Swapping side chains on a minibinder for ribonuclease VapC

The starting design is a helical minibinder of 69 residues that lays its second helix across a mostly helical face of the target, the bacterial ribonuclease VapC.

Target sequence: MYILDTNVISAVRRPDRAPQVAAWLRARNEAELFLSVITLGEIERGIRAQERINPVFAADLRAWVDRTVRLFSDRILPFGADDARIWGRLSQDIGNSGADLMIAATALAHDAVVVTGNEDDFRPTGARLENPFRA

Starting binder: MSLIEELLKKYFFARWLFSLFVSQLISYGLDAKAQTKEILKKFKKQFPDLDVSEEDFYKELEKNVKENQ

Here is the predicted structure of the unmutated complex.
């Protein structure tokens, strides 16, 4: 079970700029790939920040996110009570309360691997990590 | 079923990448026929063994653009 971080999802928009990520994704079975619901929230926040400045780009992002949500279907993991309790512990222990810790909490609850280019953001959490940007 | 339809059924990454191009055509108001050659070139960089005509690829793009408007 792989939970894709936002930077992996963003790489799909320009796979020529991230050929190792593209190769990693080509080798994966659909049933292995998951999203956190928190990542959808992060993307929505980014879209909202762009709507006034770059409305056509924001509309492009929104259309793409809507299609991505449909493609993942039942493989978008909710943020439930177990996740929230793990997140509370991680937030206190690490001194951070950001979205990365919520994603890590979901990964710990499912014994899943976080797929990210930003290993340092996740390293303190103890979540299992894979970085397709380095390989 | 065309070769492009078979690829999209088999590979999740192919479907995801294809959906990006469809979304870009819609969002930027671009003509699928005019963009097919360049999009197919980009798509073949990720799937170099794909042996599909421009016409079949265009038909699949156009179908998906119409279904999402």

The binder's Phe12, Phe13 and Trp16 cover a largely hydrophobic patch, and its Arg15 pairs with target Glu30. Binder residues Ser19, Val22, Ser23 and Asn68 gather around target Arg67.

All structures and outcomes here are computed predictions, untested by experiment. Each round makes swaps in the parent sequence, meaning the best binder so far.

Q: How would binding shift if the binder took on Ser23→Thr + Phe47→Asp?

A: It is predicted to weaken. Position 23 trades target Trp64 and Arg67 for Ala63. Position 47 still touches target Arg26, but binder Gln46 loses its hydrogen bond to that arginine. Either swap could be responsible.

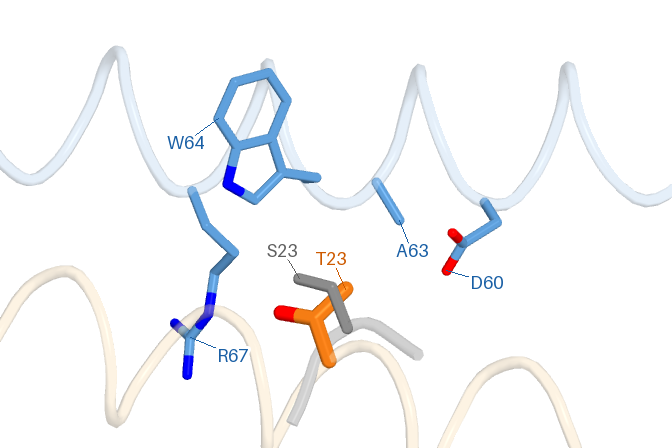
Ser23→Thr near target Asp60, Ala63, Trp64 and Arg67, with the old side chain gray, the new one orange and target residues blue. Here and below, any dashes link polar atoms that lie close in one sampled model; some don't hold up in repeat predictions, and the text doesn't count them.

Q: True or false: the Asn68→Val variant binds less tightly than the parent sequence.

A: False; predicted binding is roughly equal, and the parent stays. Valine gives up a hydrogen bond to target Arg67 and only grazes it, suggesting that this bond adds little.

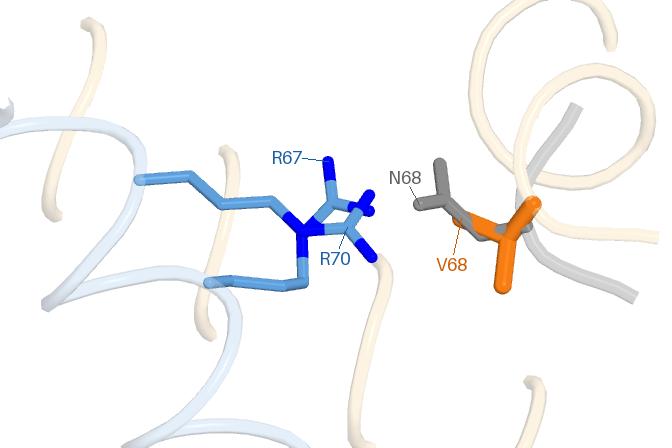
Asn68→Val beside target Arg67 and Arg70.

Q: Is binding preserved, improved or reduced following Trp16→Tyr?

A: Reduced, in the prediction. Tryptophan lines a broad hydrophobic pocket and hydrogen-bonds to target Thr68. Tyrosine touches less of the pocket and bonds instead to target Trp64 and the Ile9 backbone. Burying its hydroxyl may cost more than those bonds repay.

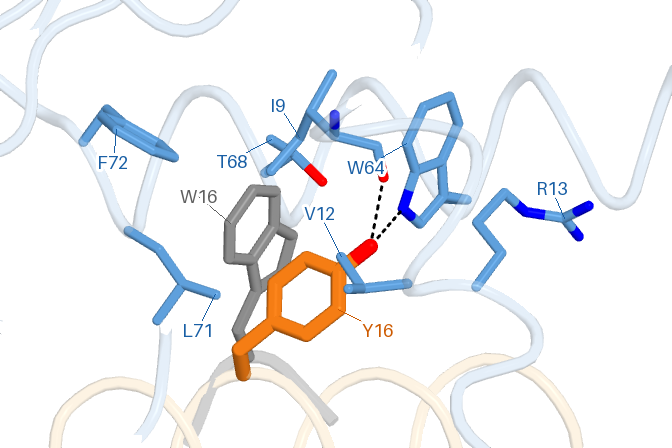
Trp16→Tyr among target Ile9, Val12, Trp64, Thr68 and Leu71.

Q: In what direction, if any, would Ser23→Trp + Gln24→Tyr move binding?

A: Sharply downward, as modelled. Position 23 leaves target Trp64 for Asp60 and Ala63, while position 24 loses its faint hold on the target. Binder Trp16 also parts from target Trp64, so the added bulk may disturb how the helix sits.

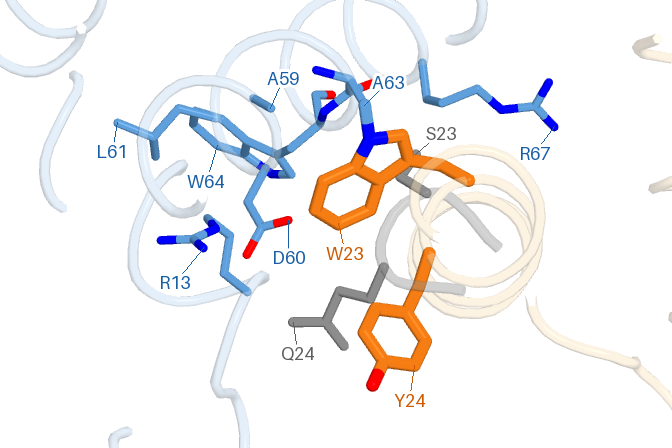
Ser23→Trp + Gln24→Tyr near target Arg13, Asp60, Ala63, Trp64 and Arg67.

Q: How would binding shift with Leu20→Val + Ser27→Gly + Asn68→Asp?

A: It is predicted to strengthen, and this becomes the parent sequence. Binder Asp68 replaces a hydrogen bond with salt bridges to target Arg67 and Arg70. Valine keeps leucine's contacts and adds target Val12, while glycine only brushes target Asp60. Charge pairing is a plausible cause, though no swap is tested alone.

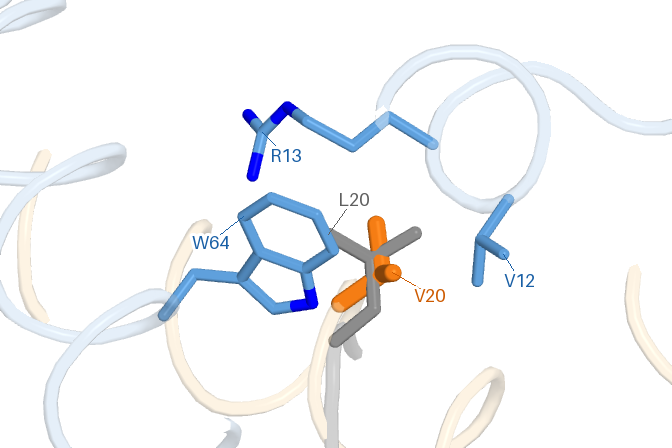
Leu20→Val beside target Val12, Arg13 and Trp64.

Q: True or false: Phe12→Asp loosens binding relative to the parent sequence.

A: True, by a wide predicted margin. Phenylalanine rests against target Glu30, Leu33, Leu71 and Phe72, whereas the variant cannot be placed reliably. A negative charge probably suits neither the greasy patch nor the nearby glutamate.

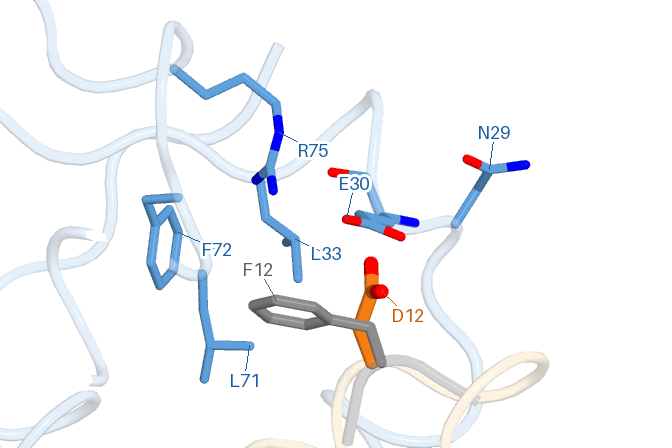
Phe12→Asp overlaid on the parent's pose, near target Glu30, Leu33, Leu71 and Phe72.

Q: Does Ser19→Arg + Tyr28→Phe preserve, improve or reduce binding?

A: It greatly reduces predicted binding, leaving no trustworthy bound structure. In the parent, the serine hydrogen-bonds to target Trp64 beside Arg67, and the tyrosine meets target Val56 and Asp60. A new arginine might crowd and repel target Arg67, though the lost tyrosine hydroxyl could also matter.

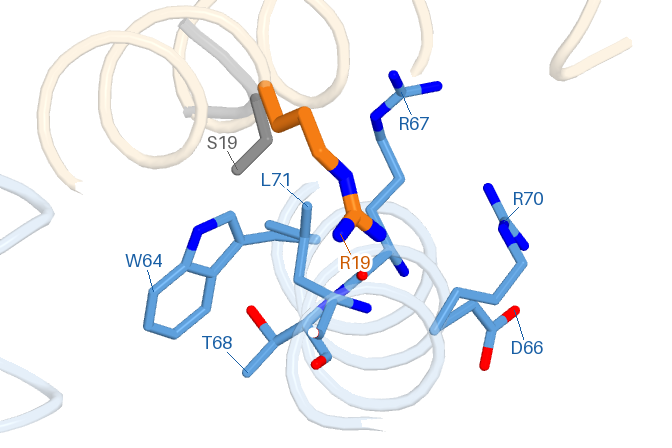
Ser19→Arg overlaid on the parent's pose, near target Trp64, Arg67 and Leu71.

Q: Which way, if at all, would Ser19→Trp + Gln46→Met move binding?

A: Far downward, by prediction. Position 46 still touches target Pro15. Tryptophan reaches target Leu71 but lacks serine's bond to target Trp64, and binder Val22 and Asn64 lose contacts with target Arg67. Position 19 may have little room to spare.

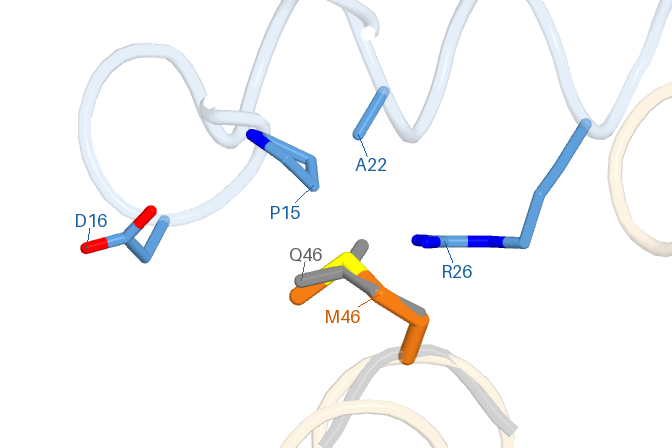
Gln46→Met near target Pro15, Asp16, Ala22 and Arg26.

Q: How would binding respond if the binder took on Ser53→Thr + Glu62→Phe?

A: It is expected to strengthen, and both swaps join the parent sequence. Position 53 lies in a loop and position 62 in the fourth helix. Neither touches the target steadily before or after, so contacts do not explain the gain.

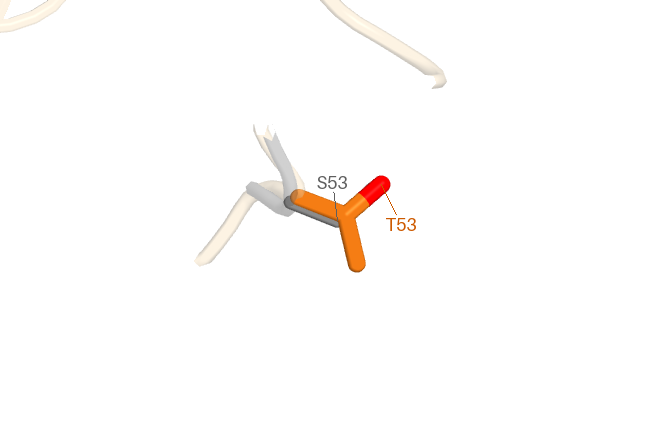
Ser53→Thr, with no target residue close enough to draw.

Q: True or false: the Ser19→Ala + Val20→Leu variant binds less tightly than the parent sequence.

A: True; predicted binding is much weaker, with no dependable placement. Alanine cannot make serine's hydrogen bond to target Trp64, and leucine adds bulk where valine meets target Val12, Arg13 and Trp64. The starting design accommodates leucine, which casts suspicion on alanine without settling the matter.

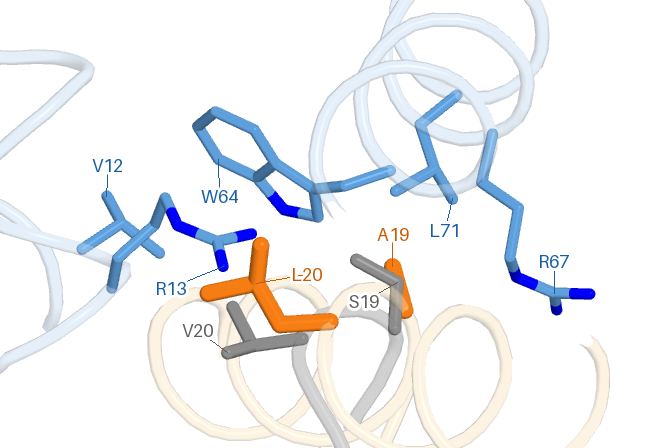
Ser19→Ala + Val20→Leu overlaid on the parent's pose, near target Val12, Arg13, Trp64 and Arg67.

Q: Is binding preserved, improved or reduced following Phe12→Trp + Phe13→Arg + Arg15→Met?

A: Heavily reduced in the model, and the binder's position becomes uncertain. The swaps enlarge the ring facing target Leu33 and Phe72, put a positive charge where phenylalanine meets target Leu25 and Arg26, and remove the salt bridge to target Glu30. Any of these could hurt.

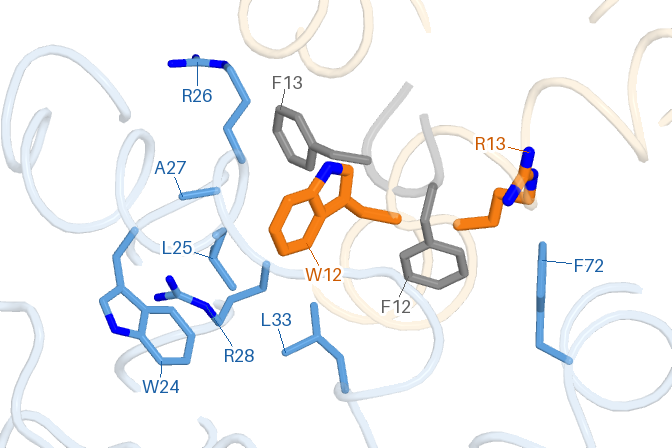
Phe12→Trp + Phe13→Arg with target Leu25, Arg26, Leu33 and Phe72.

Q: In what direction, if any, would Phe13→Tyr + Ser23→Ala + Lys33→Arg move binding?

A: Downward, as computed. Tyrosine keeps the contacts with target Ala22, Leu25 and Arg26, and position 33 stays off the interface. Alanine forfeits the hydrogen bond to target Asp60, and binder Ser19 loses its bond to target Trp64. Those polar losses may explain the decline.

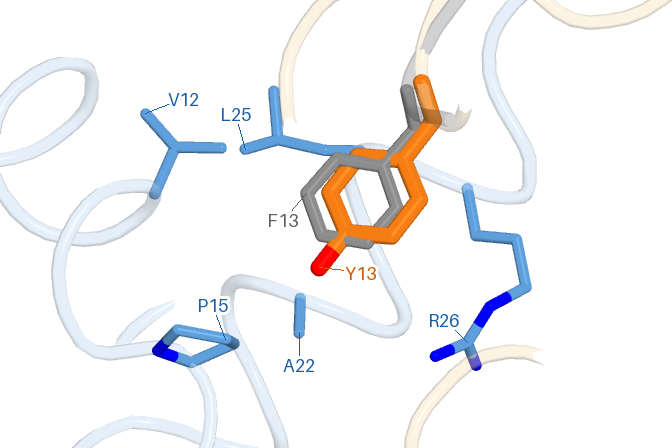
Phe13→Tyr beside target Ala22, Leu25 and Arg26.

Q: How would binding shift with Trp16→Leu?

A: It is predicted to weaken greatly, and no convincing bound arrangement emerges. Tryptophan spans the pocket from target Leu4 and Ile9 to Leu71 and Phe72. Leucine is also hydrophobic, so its short, branched shape may be the problem.

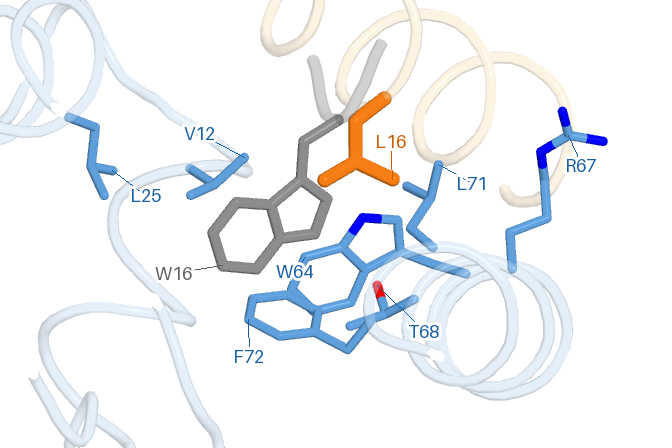
Trp16→Leu overlaid on the parent's pose, among target Val12, Leu25, Trp64, Leu71 and Phe72.

Q: True or false: Val22→Asn + Asp68→Glu gives looser binding than the parent sequence.

A: True, much looser as modelled. Glutamate keeps the salt bridges to target Arg67 and Arg70, and position 22 still touches target Arg67. However, binder Trp16 and Ser19 lose contacts with target Trp64, and binder Arg15 leaves target Leu71, hinting that the helix sits differently.

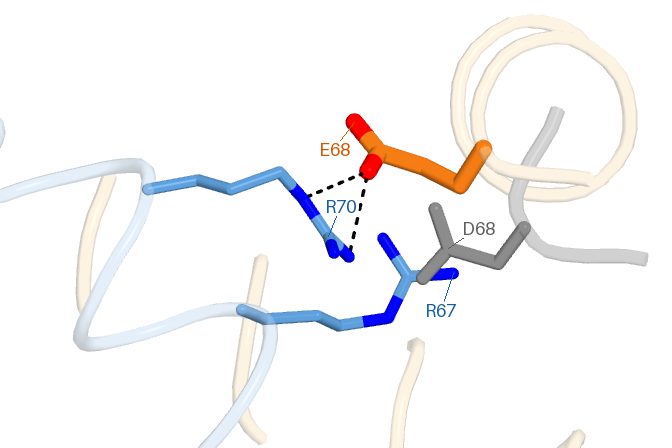
Asp68→Glu beside target Arg67 and Arg70.

Q: Does Phe13→Thr leave binding preserved, improved or reduced?

A: Greatly reduced, by prediction. The ring's contacts with target Ala22, Leu25 and Arg26 vanish, and threonine finds no lasting partner. The binder shifts, and its Leu17 leaves target Pro15, suggesting that the ring anchors the helix.

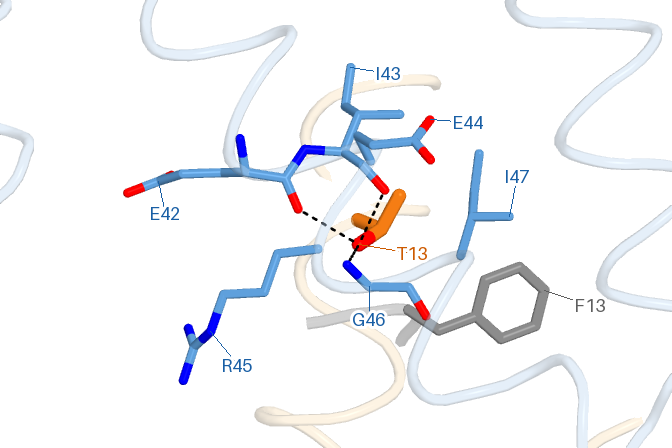
Phe13→Thr with the parent overlaid on the new pose, near target Glu42, Ile43, Arg45 and Ile47.

Q: Which way, if at all, would Trp16→Met move binding?

A: Upward, in the prediction, and methionine enters the parent sequence. Of tryptophan's partners it keeps only target Val12, while binder Ser19 moves its hydrogen bond from target Trp64 to Arg67. The contacts do not readily explain the gain; perhaps a flexible, unbranched chain fits with less strain than a ring or leucine.

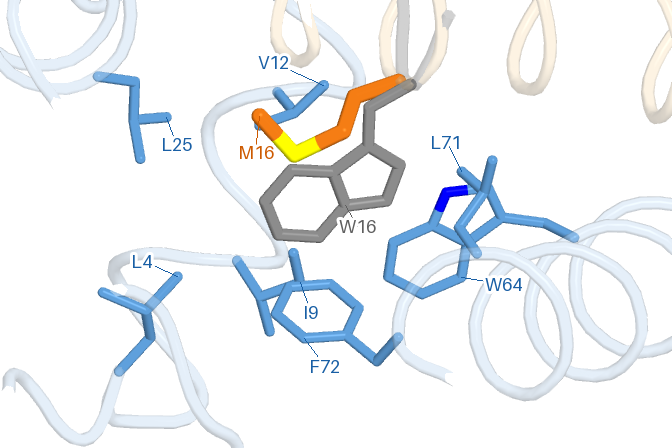
Trp16→Met among target Ile9, Val12, Leu25, Trp64 and Phe72.

Q: How would binding shift if the binder took on Phe13→Tyr + Ser23→Ala + Lys42→Ile?

A: It is predicted to weaken severely, with no reliable placement. Tyrosine adds a hydroxyl to the ring facing target Ala22 and Leu25, and alanine cannot hydrogen-bond to target Asp60. This pair also features in an earlier loss. The steeper drop could reflect the changed parent or the swap at position 42, although that lysine has no steady target partner.

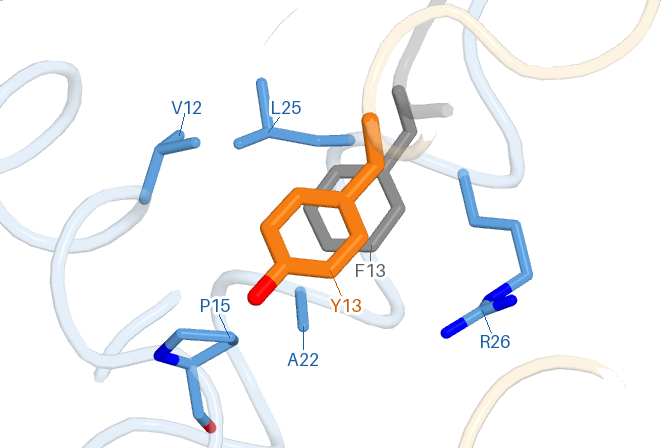
Phe13→Tyr overlaid on the parent's pose, near target Ala22, Leu25 and Arg26.

The best design overall carries Trp16→Met + Leu20→Val + Ser27→Gly + Ser53→Thr + Glu62→Phe + Asn68→Asp. It is predicted to bind far better than the starting design, with a confidently modelled interface.

Final binder: MSLIEELLKKYFFARMLFSVFVSQLIGYGLDAKAQTKEILKKFKKQFPDLDVTEEDFYKELFKNVKEDQ

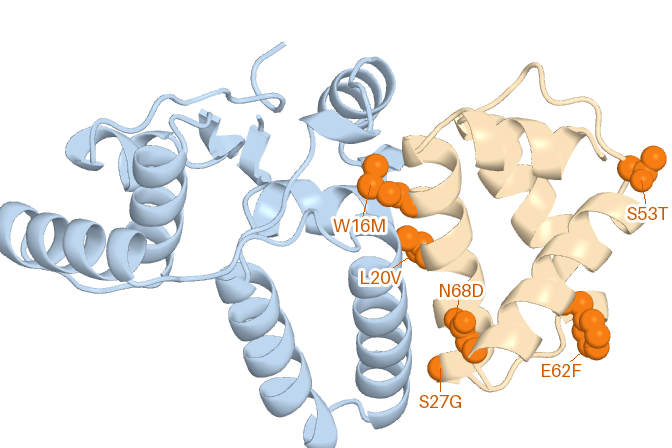
The whole final complex, with the target pale blue, the binder pale orange and side chains that differ from the start as orange spheres.

Against this target, the predictions favor a helix anchored by phenylalanines at binder positions 12 and 13, with Arg15 alongside to pair with target Glu30. At binder position 16 they prefer methionine to tryptophan, and both to tyrosine or leucine, so more contacts need not mean a better fit. Serines at binder positions 19 and 23 supply small hydrogen-bonding groups for target Arg67 and Asp60. Every variant replacing either fares worse, though always in company with other swaps.

The favored binder also has Val20 against target Val12, Val22 against target Arg67, and Asp68 pairing with target Arg67 and Arg70. Support for these, as for its Gly27, Thr53 and Phe62, comes only from grouped swaps. The predictions argue against charged or small polar residues at the phenylalanine anchors, against bulk at the serines, and against assuming that a chemically similar replacement is harmless.